# Side-chain preferences of an antibody Fv against a fungal YjgF-like protein

The starting design was an antibody Fv that sat across several surface loops of a YjgF-like protein from leotiomyceta, with its heavy chain (HC) and light chain (LC) both in contact.

Target sequence: MSGTSKNQTFNPPGHDTWSPTYSHISSTPISATHKLISFAGQVGGNSTTRHVPGTLGEQVTLALSNVDRCMAAAGATKADIIQIRQYVVNLLPQDPVRAKLYTEWLGDAVKPPSTLIGVQSLAAPELLYEIEVVAVVESGRG

Starting design: VH: QVQLVQSGAEVKKPGASVKVSCKAFGYTFTRSVIHWVRQAPGQGLEWVGWIFTFNGKTNYAQKFQGRVTMTRDTSISTAYMELSRLRSDDTAVYYCARDHVWLHYWDIWGQGTMVTVSS VL: DIQMTQSPSSVSASVGDRVTIACRASESISNHLNWYQQRPGKAPQLLIYATNRLQSGVPSRFSGSGSGTDFTLTINSLQPEDFATYYCQQYGDVSYTFGGGTKLEIK

Every structure and every effect on binding described here came from computation, and none was measured. Numbering runs sequentially along each chain.

Target R50 was the hub: it formed a salt bridge with HC D99, lay against HC V33 and W50, and hydrogen bonded to CDR-H3. On one side, HC R31, F52 and F54 covered target W18 to P20, while HC K57 paired with target D16. On the other, the LC met target T49, H51, G54, P125 and E126. Each design below was made from, and compared with, the incumbent, meaning the best design up to that point.

## CDR-L3 and the heavy-chain loops around target R50

LC D93P sent computed binding sharply down. The aspartate had only grazed target H51, yet the proline variant could not be placed reliably on the target. Proline restricts the backbone and lacks an amide hydrogen, so a distorted CDR-L3 is a likelier cause than the lost contact.

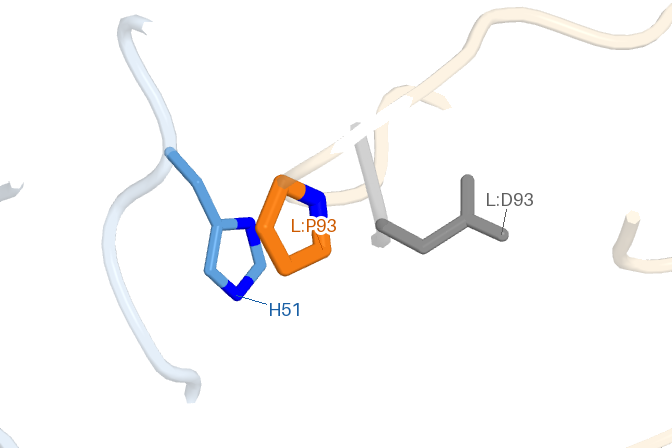
LC D93P overlaid on the incumbent's pose near target H51, with the old side chain gray, the new one orange and target residues blue. The close-ups each come from a single predicted structure, whose polar contacts are dashed; the text goes by what most predictions agree on, which may be fewer bonds.

HC R31S with LC G92S and D93S ranked about level with the start, which remained the incumbent. HC S31 still rested on target P20, and LC S93 brushed target H51 as the aspartate had. LC S92 gained a backbone hydrogen bond to H51, without any net benefit to the design.

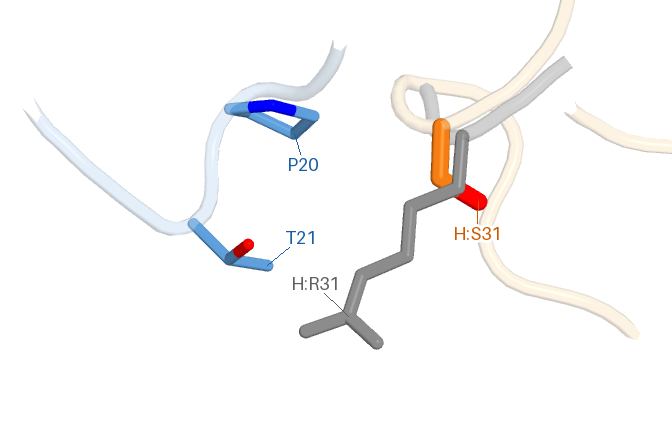
HC R31S beside target P20 and T21.

For HC N55S and D99L with LC Y49L, the predicted effect was strongly negative, and no dependable pose emerged. HC N55 had hardly reached target D16, and LC Y49 had leaned on target P125. HC D99 had supplied the countercharge to target R50, which leucine cannot do. That makes D99L the main suspect, although it was never tested alone.

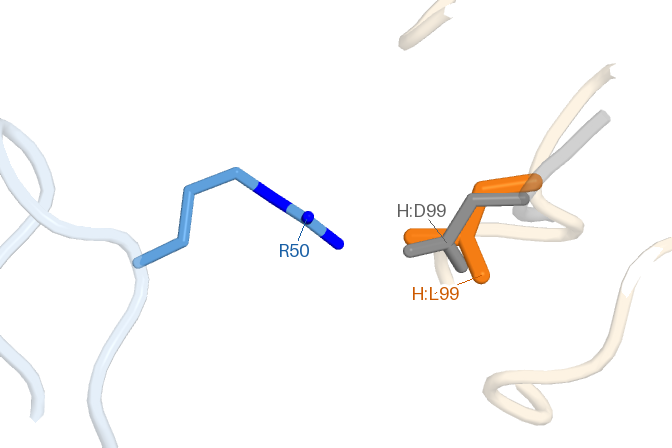
HC D99L overlaid on the incumbent's pose, with target R50.

The design combining HC L103N with LC Y91V and G92L ranked lower, and its placement was uncertain. HC L103 had covered target A124 and P125 while its backbone bonded to R50, LC Y91 had hydrogen bonded to target E126, and LC G92 had skimmed target H51. Lost nonpolar packing, the missing hydroxyl or crowding at the former glycine could each have contributed.

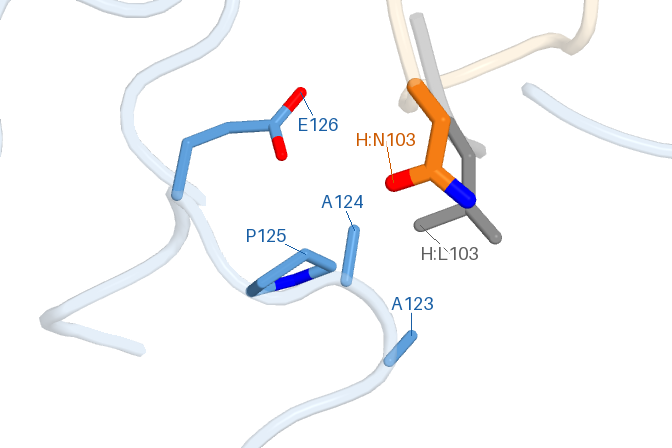
HC L103N next to target A123, A124, P125 and E126.

With HC R31T, HC F54L and LC G92H, computed binding went far down, leaving no trustworthy pose. HC R31 and F54 had shared target P20, with F54 also covering S19. Aromatic rings stack well on proline, so leucine may have been a poor substitute, but the threonine or the added bulk near target H51 could also be responsible.

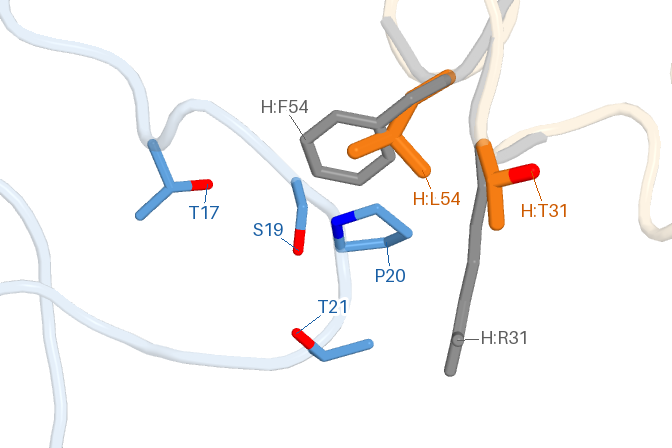
HC F54L and R31T overlaid on the incumbent's pose, with target T17, S19, P20 and T21.

HC K57N together with LC Y91K and D93E ranked much lower. The edits removed the lysine that paired with target D16 and the tyrosine that held target E126, while lengthening an acid at the edge of target H51. The modelled complex was too uncertain to show whether LC K91 could reach E126, and the blame cannot be divided.

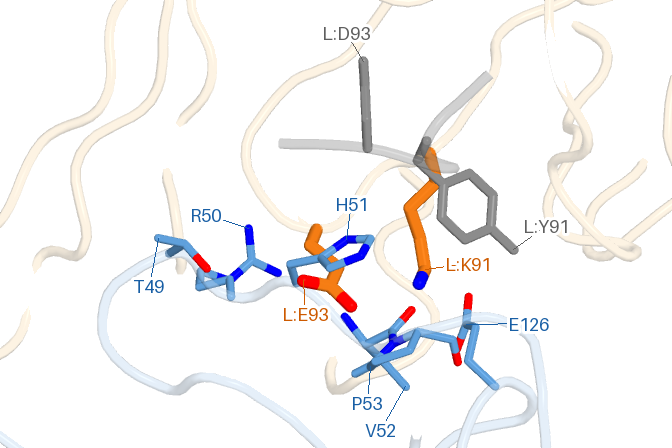
LC Y91K and D93E overlaid on the incumbent's pose, with target T49 to P53 and E126.

HC H104D alone had a large negative predicted effect. The histidine had lain against target R50 and hydrogen bonded to its backbone, whereas the aspartate variant found no convincing pose. An acid near arginine sounds attractive, but R50 already had HC D99. Aspartate probably sacrificed the ring's packing and hydrogen bond, and it may have repelled nearby target E126.

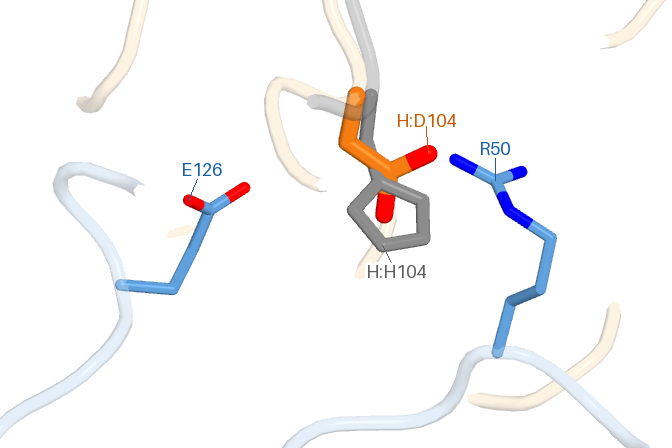
HC H104D with target R50 and E126.

## CDR-H1 at target S19 to T21

HC R31M raised computed binding, and this design replaced the start as the incumbent. Arginine had touched only target P20, while methionine spread over S19, P20 and T21. HC V101 also picked up target S19. A flexible, uncharged chain plausibly fitted this uncharged stretch more closely. Removing the charge seems insufficient by itself, since the earlier design containing serine here had gained nothing.

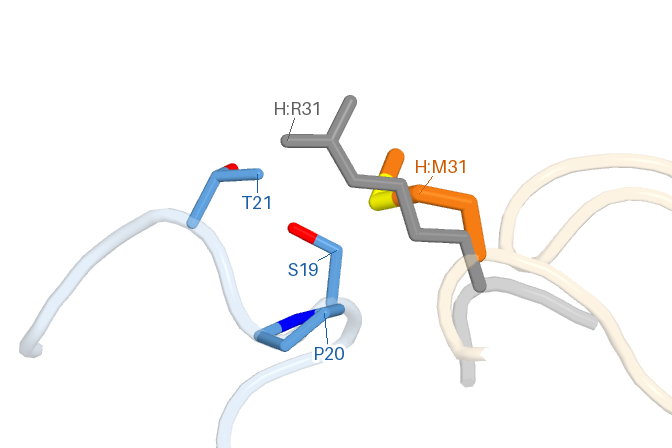
HC R31M alongside target S19, P20 and T21.

## The light chain along target T49 to G54

LC V94I left computed binding essentially unchanged and was not kept. Valine had contacted target T49 and H51, and isoleucine retained only T49, so the extra carbon bought no wider coverage.

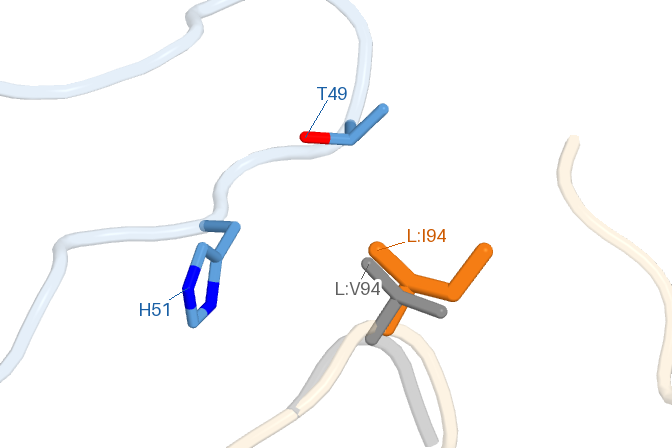
LC V94I near target T49 and H51.

The predicted effect of LC V94T was neutral too, so valine stayed. Threonine, similar in shape but polar, made only glancing contact with target T49 and H51. Elsewhere, HC F52 gained target R50 and HC F54 gained target W18. Either these shifts cancelled out or LC position 94 contributed little.

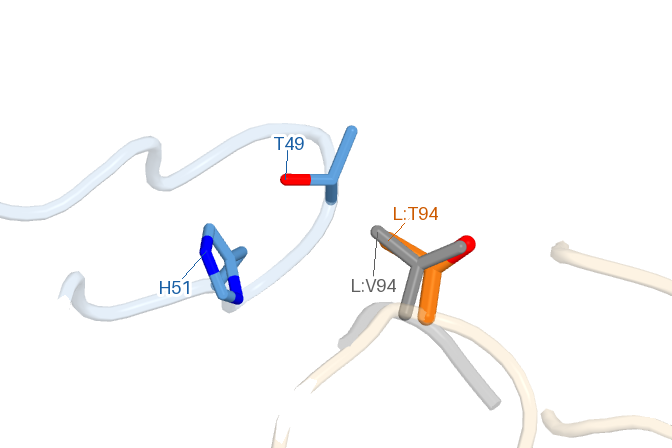
LC V94T near target T49 and H51.

LC H32F ranked alongside the incumbent and was not carried forward. Histidine had rested on target E126, and phenylalanine extended that contact to P53 and G54. Broader contact from a nonpolar ring was apparently not enough here.

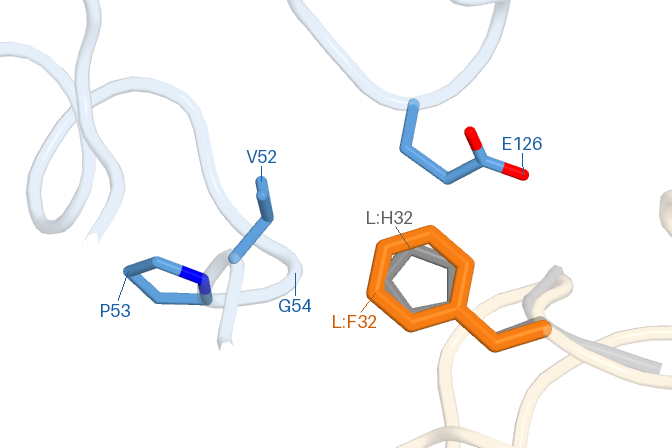
LC H32F with target V52, P53, G54 and E126.

## CDR-H2 between target W18 and R50

With HC F52I, computed binding went up greatly, giving a new incumbent that also carried HC M31. Phenylalanine had lain on target W18. Isoleucine instead met target R50, and HC F54 took over the W18 contact. The smaller, branched side chain may have let CDR-H2 settle between the two target loops. Similar contacts had appeared with LC V94T without benefit, however, so they do not fully explain the gain.

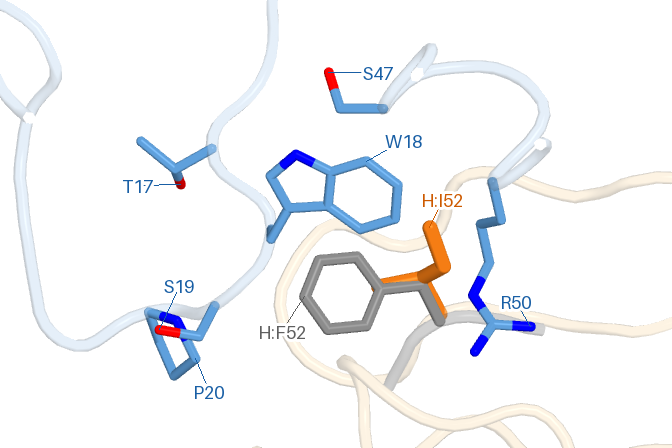
HC F52I among target T17 to P20, S47 and R50.

## CDR-H3 and CDR-L1 across the target loops

HC H100G and V101L with LC H32Y had a positive predicted effect, and all three edits entered the incumbent. Both HC positions kept their backbone hydrogen bonds to target R50, while L101 held target S19 but not W18. LC Y32 still touched target E126, now packed against V52 and G54, and hydrogen bonded to the backbone of V52 and P53. HC Y105 gained packing on target P125 and E126 and a hydrogen bond to the latter. Meanwhile, HC M31 lost target S19 and LC S30 lost target G54.

Because phenylalanine at LC 32 had been neutral, the tyrosine hydroxyl is an appealing explanation. A reshaped CDR-H3 could equally have helped, and this design did not separate the two.

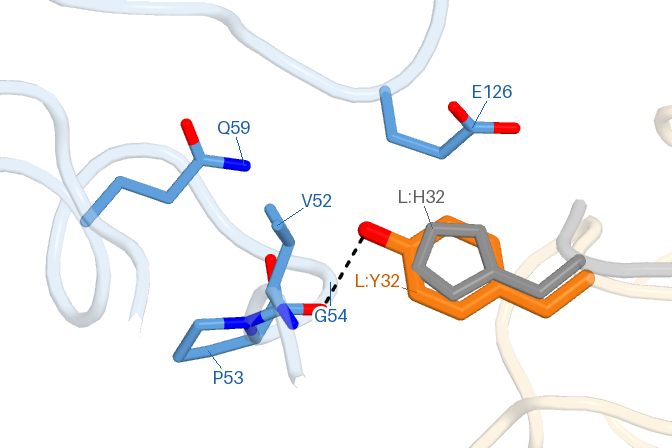
LC H32Y with target V52, P53, G54, Q59 and E126.

HC L101N brought computed binding down. Asparagine kept the contact with target S19 and the backbone bond to R50, and even added W18, while HC K57 gained packing on target D16. However, LC Y96 lost its hydrogen bond to target R50. That loss, or the cost of partly burying an amide where valine and leucine had sat, may have outweighed the additions.

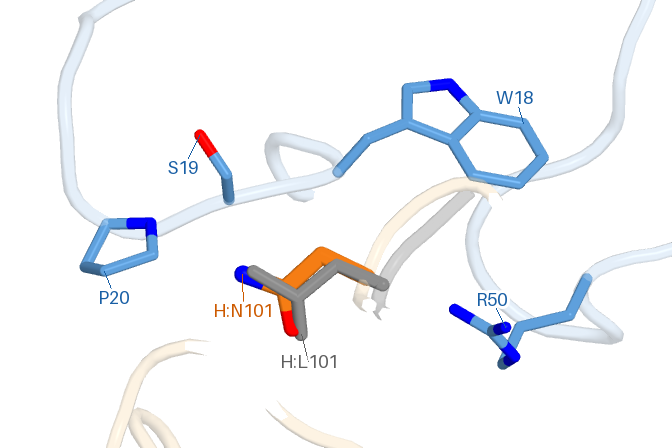
HC L101N with target W18, S19, P20 and R50.

## The flanks at target P20 and H51

HC F54R with LC G92Y and V94S ranked far lower than the incumbent. Arginine kept target P20 and hydrogen bonded to the T17 backbone, but gave up the ring's coverage of W18 and S19. LC Y92 gained packing and a backbone bond at target H51, LC S94 let go of target T49, and LC Y49 and A50 regained target P125. At the centre, HC W50 lost target T49, and HC G100 and L101 lost their backbone bonds to R50. The combination seems to have traded central contacts for peripheral ones.

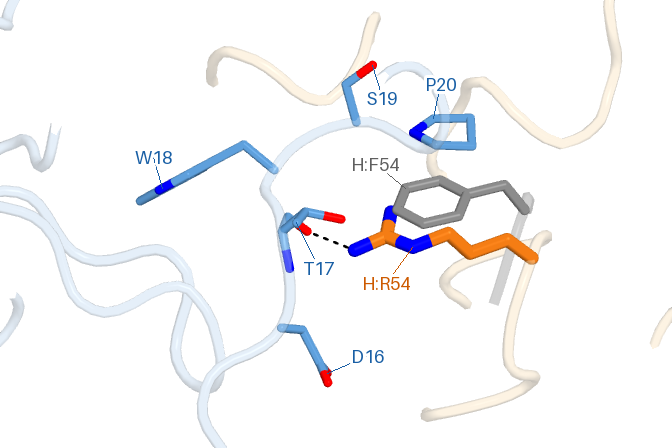
HC F54R beside target D16 to P20.

LC D93Y made no appreciable difference to computed binding, and the incumbent stood. Like aspartate, tyrosine scarcely met target H51. Tolerance of so large a ring supports the idea that proline's problem here lay in the backbone.

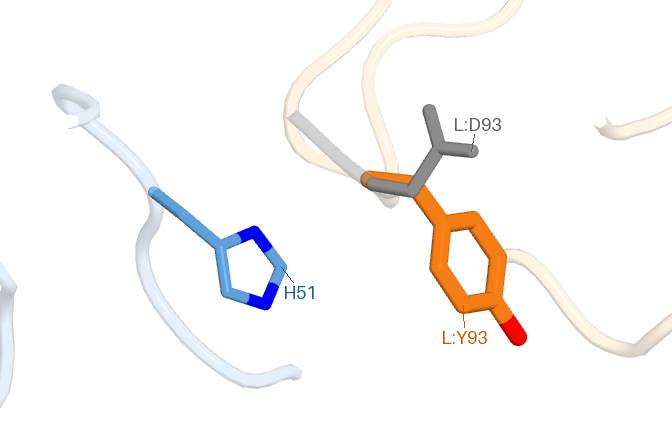
LC D93Y near target H51.

## What the target wants from a binder

The best design overall carried HC R31M, F52I, H100G and V101L with LC H32Y. It ranked far higher than the start, and its interface was predicted with confidence.

Final design: VH: QVQLVQSGAEVKKPGASVKVSCKAFGYTFTMSVIHWVRQAPGQGLEWVGWIITFNGKTNYAQKFQGRVTMTRDTSISTAYMELSRLRSDDTAVYYCARDGLWLHYWDIWGQGTMVTVSS VL: DIQMTQSPSSVSASVGDRVTIACRASESISNYLNWYQQRPGKAPQLLIYATNRLQSGVPSRFSGSGSGTDFTLTINSLQPEDFATYYCQQYGDVSYTFGGGTKLEIK

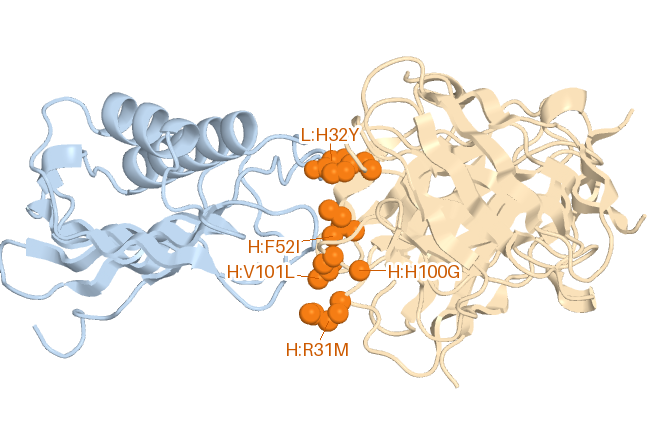
The whole final complex, with the target pale blue, the binder pale orange and the side chains that differ from the start as orange spheres.

The predictions favored enclosing target R50, with an acid at HC 99, histidine at HC 104, hydrogen bonds from the CDR-H3 backbone and LC Y96, and nonpolar walls from HC V33, W50 and I52. At HC 52, the compact aliphatic side chain was much preferred to phenylalanine.

Along target W18 to T21, they favored hydrophobic cover from HC M31, F54, L101 and W102, with HC K57 answering target D16 nearby. Around target E126 and the V52 to G54 backbone, the best design used tyrosines that could both pack and hydrogen bond, at LC 32, LC 91 and HC 105. Several of these preferences rest on grouped edits or on modelled contacts alone.

LC 93 and 94 tolerated some variety but offered no predicted gain. The clearest things to avoid were proline at LC 93, aspartate at HC 104 and asparagine at HC 101. More tentatively, the predictions disfavored removing the acid at HC 99 or the rings at HC 54 and LC 91, or adding edge contacts at the expense of the hydrogen bonds to target R50.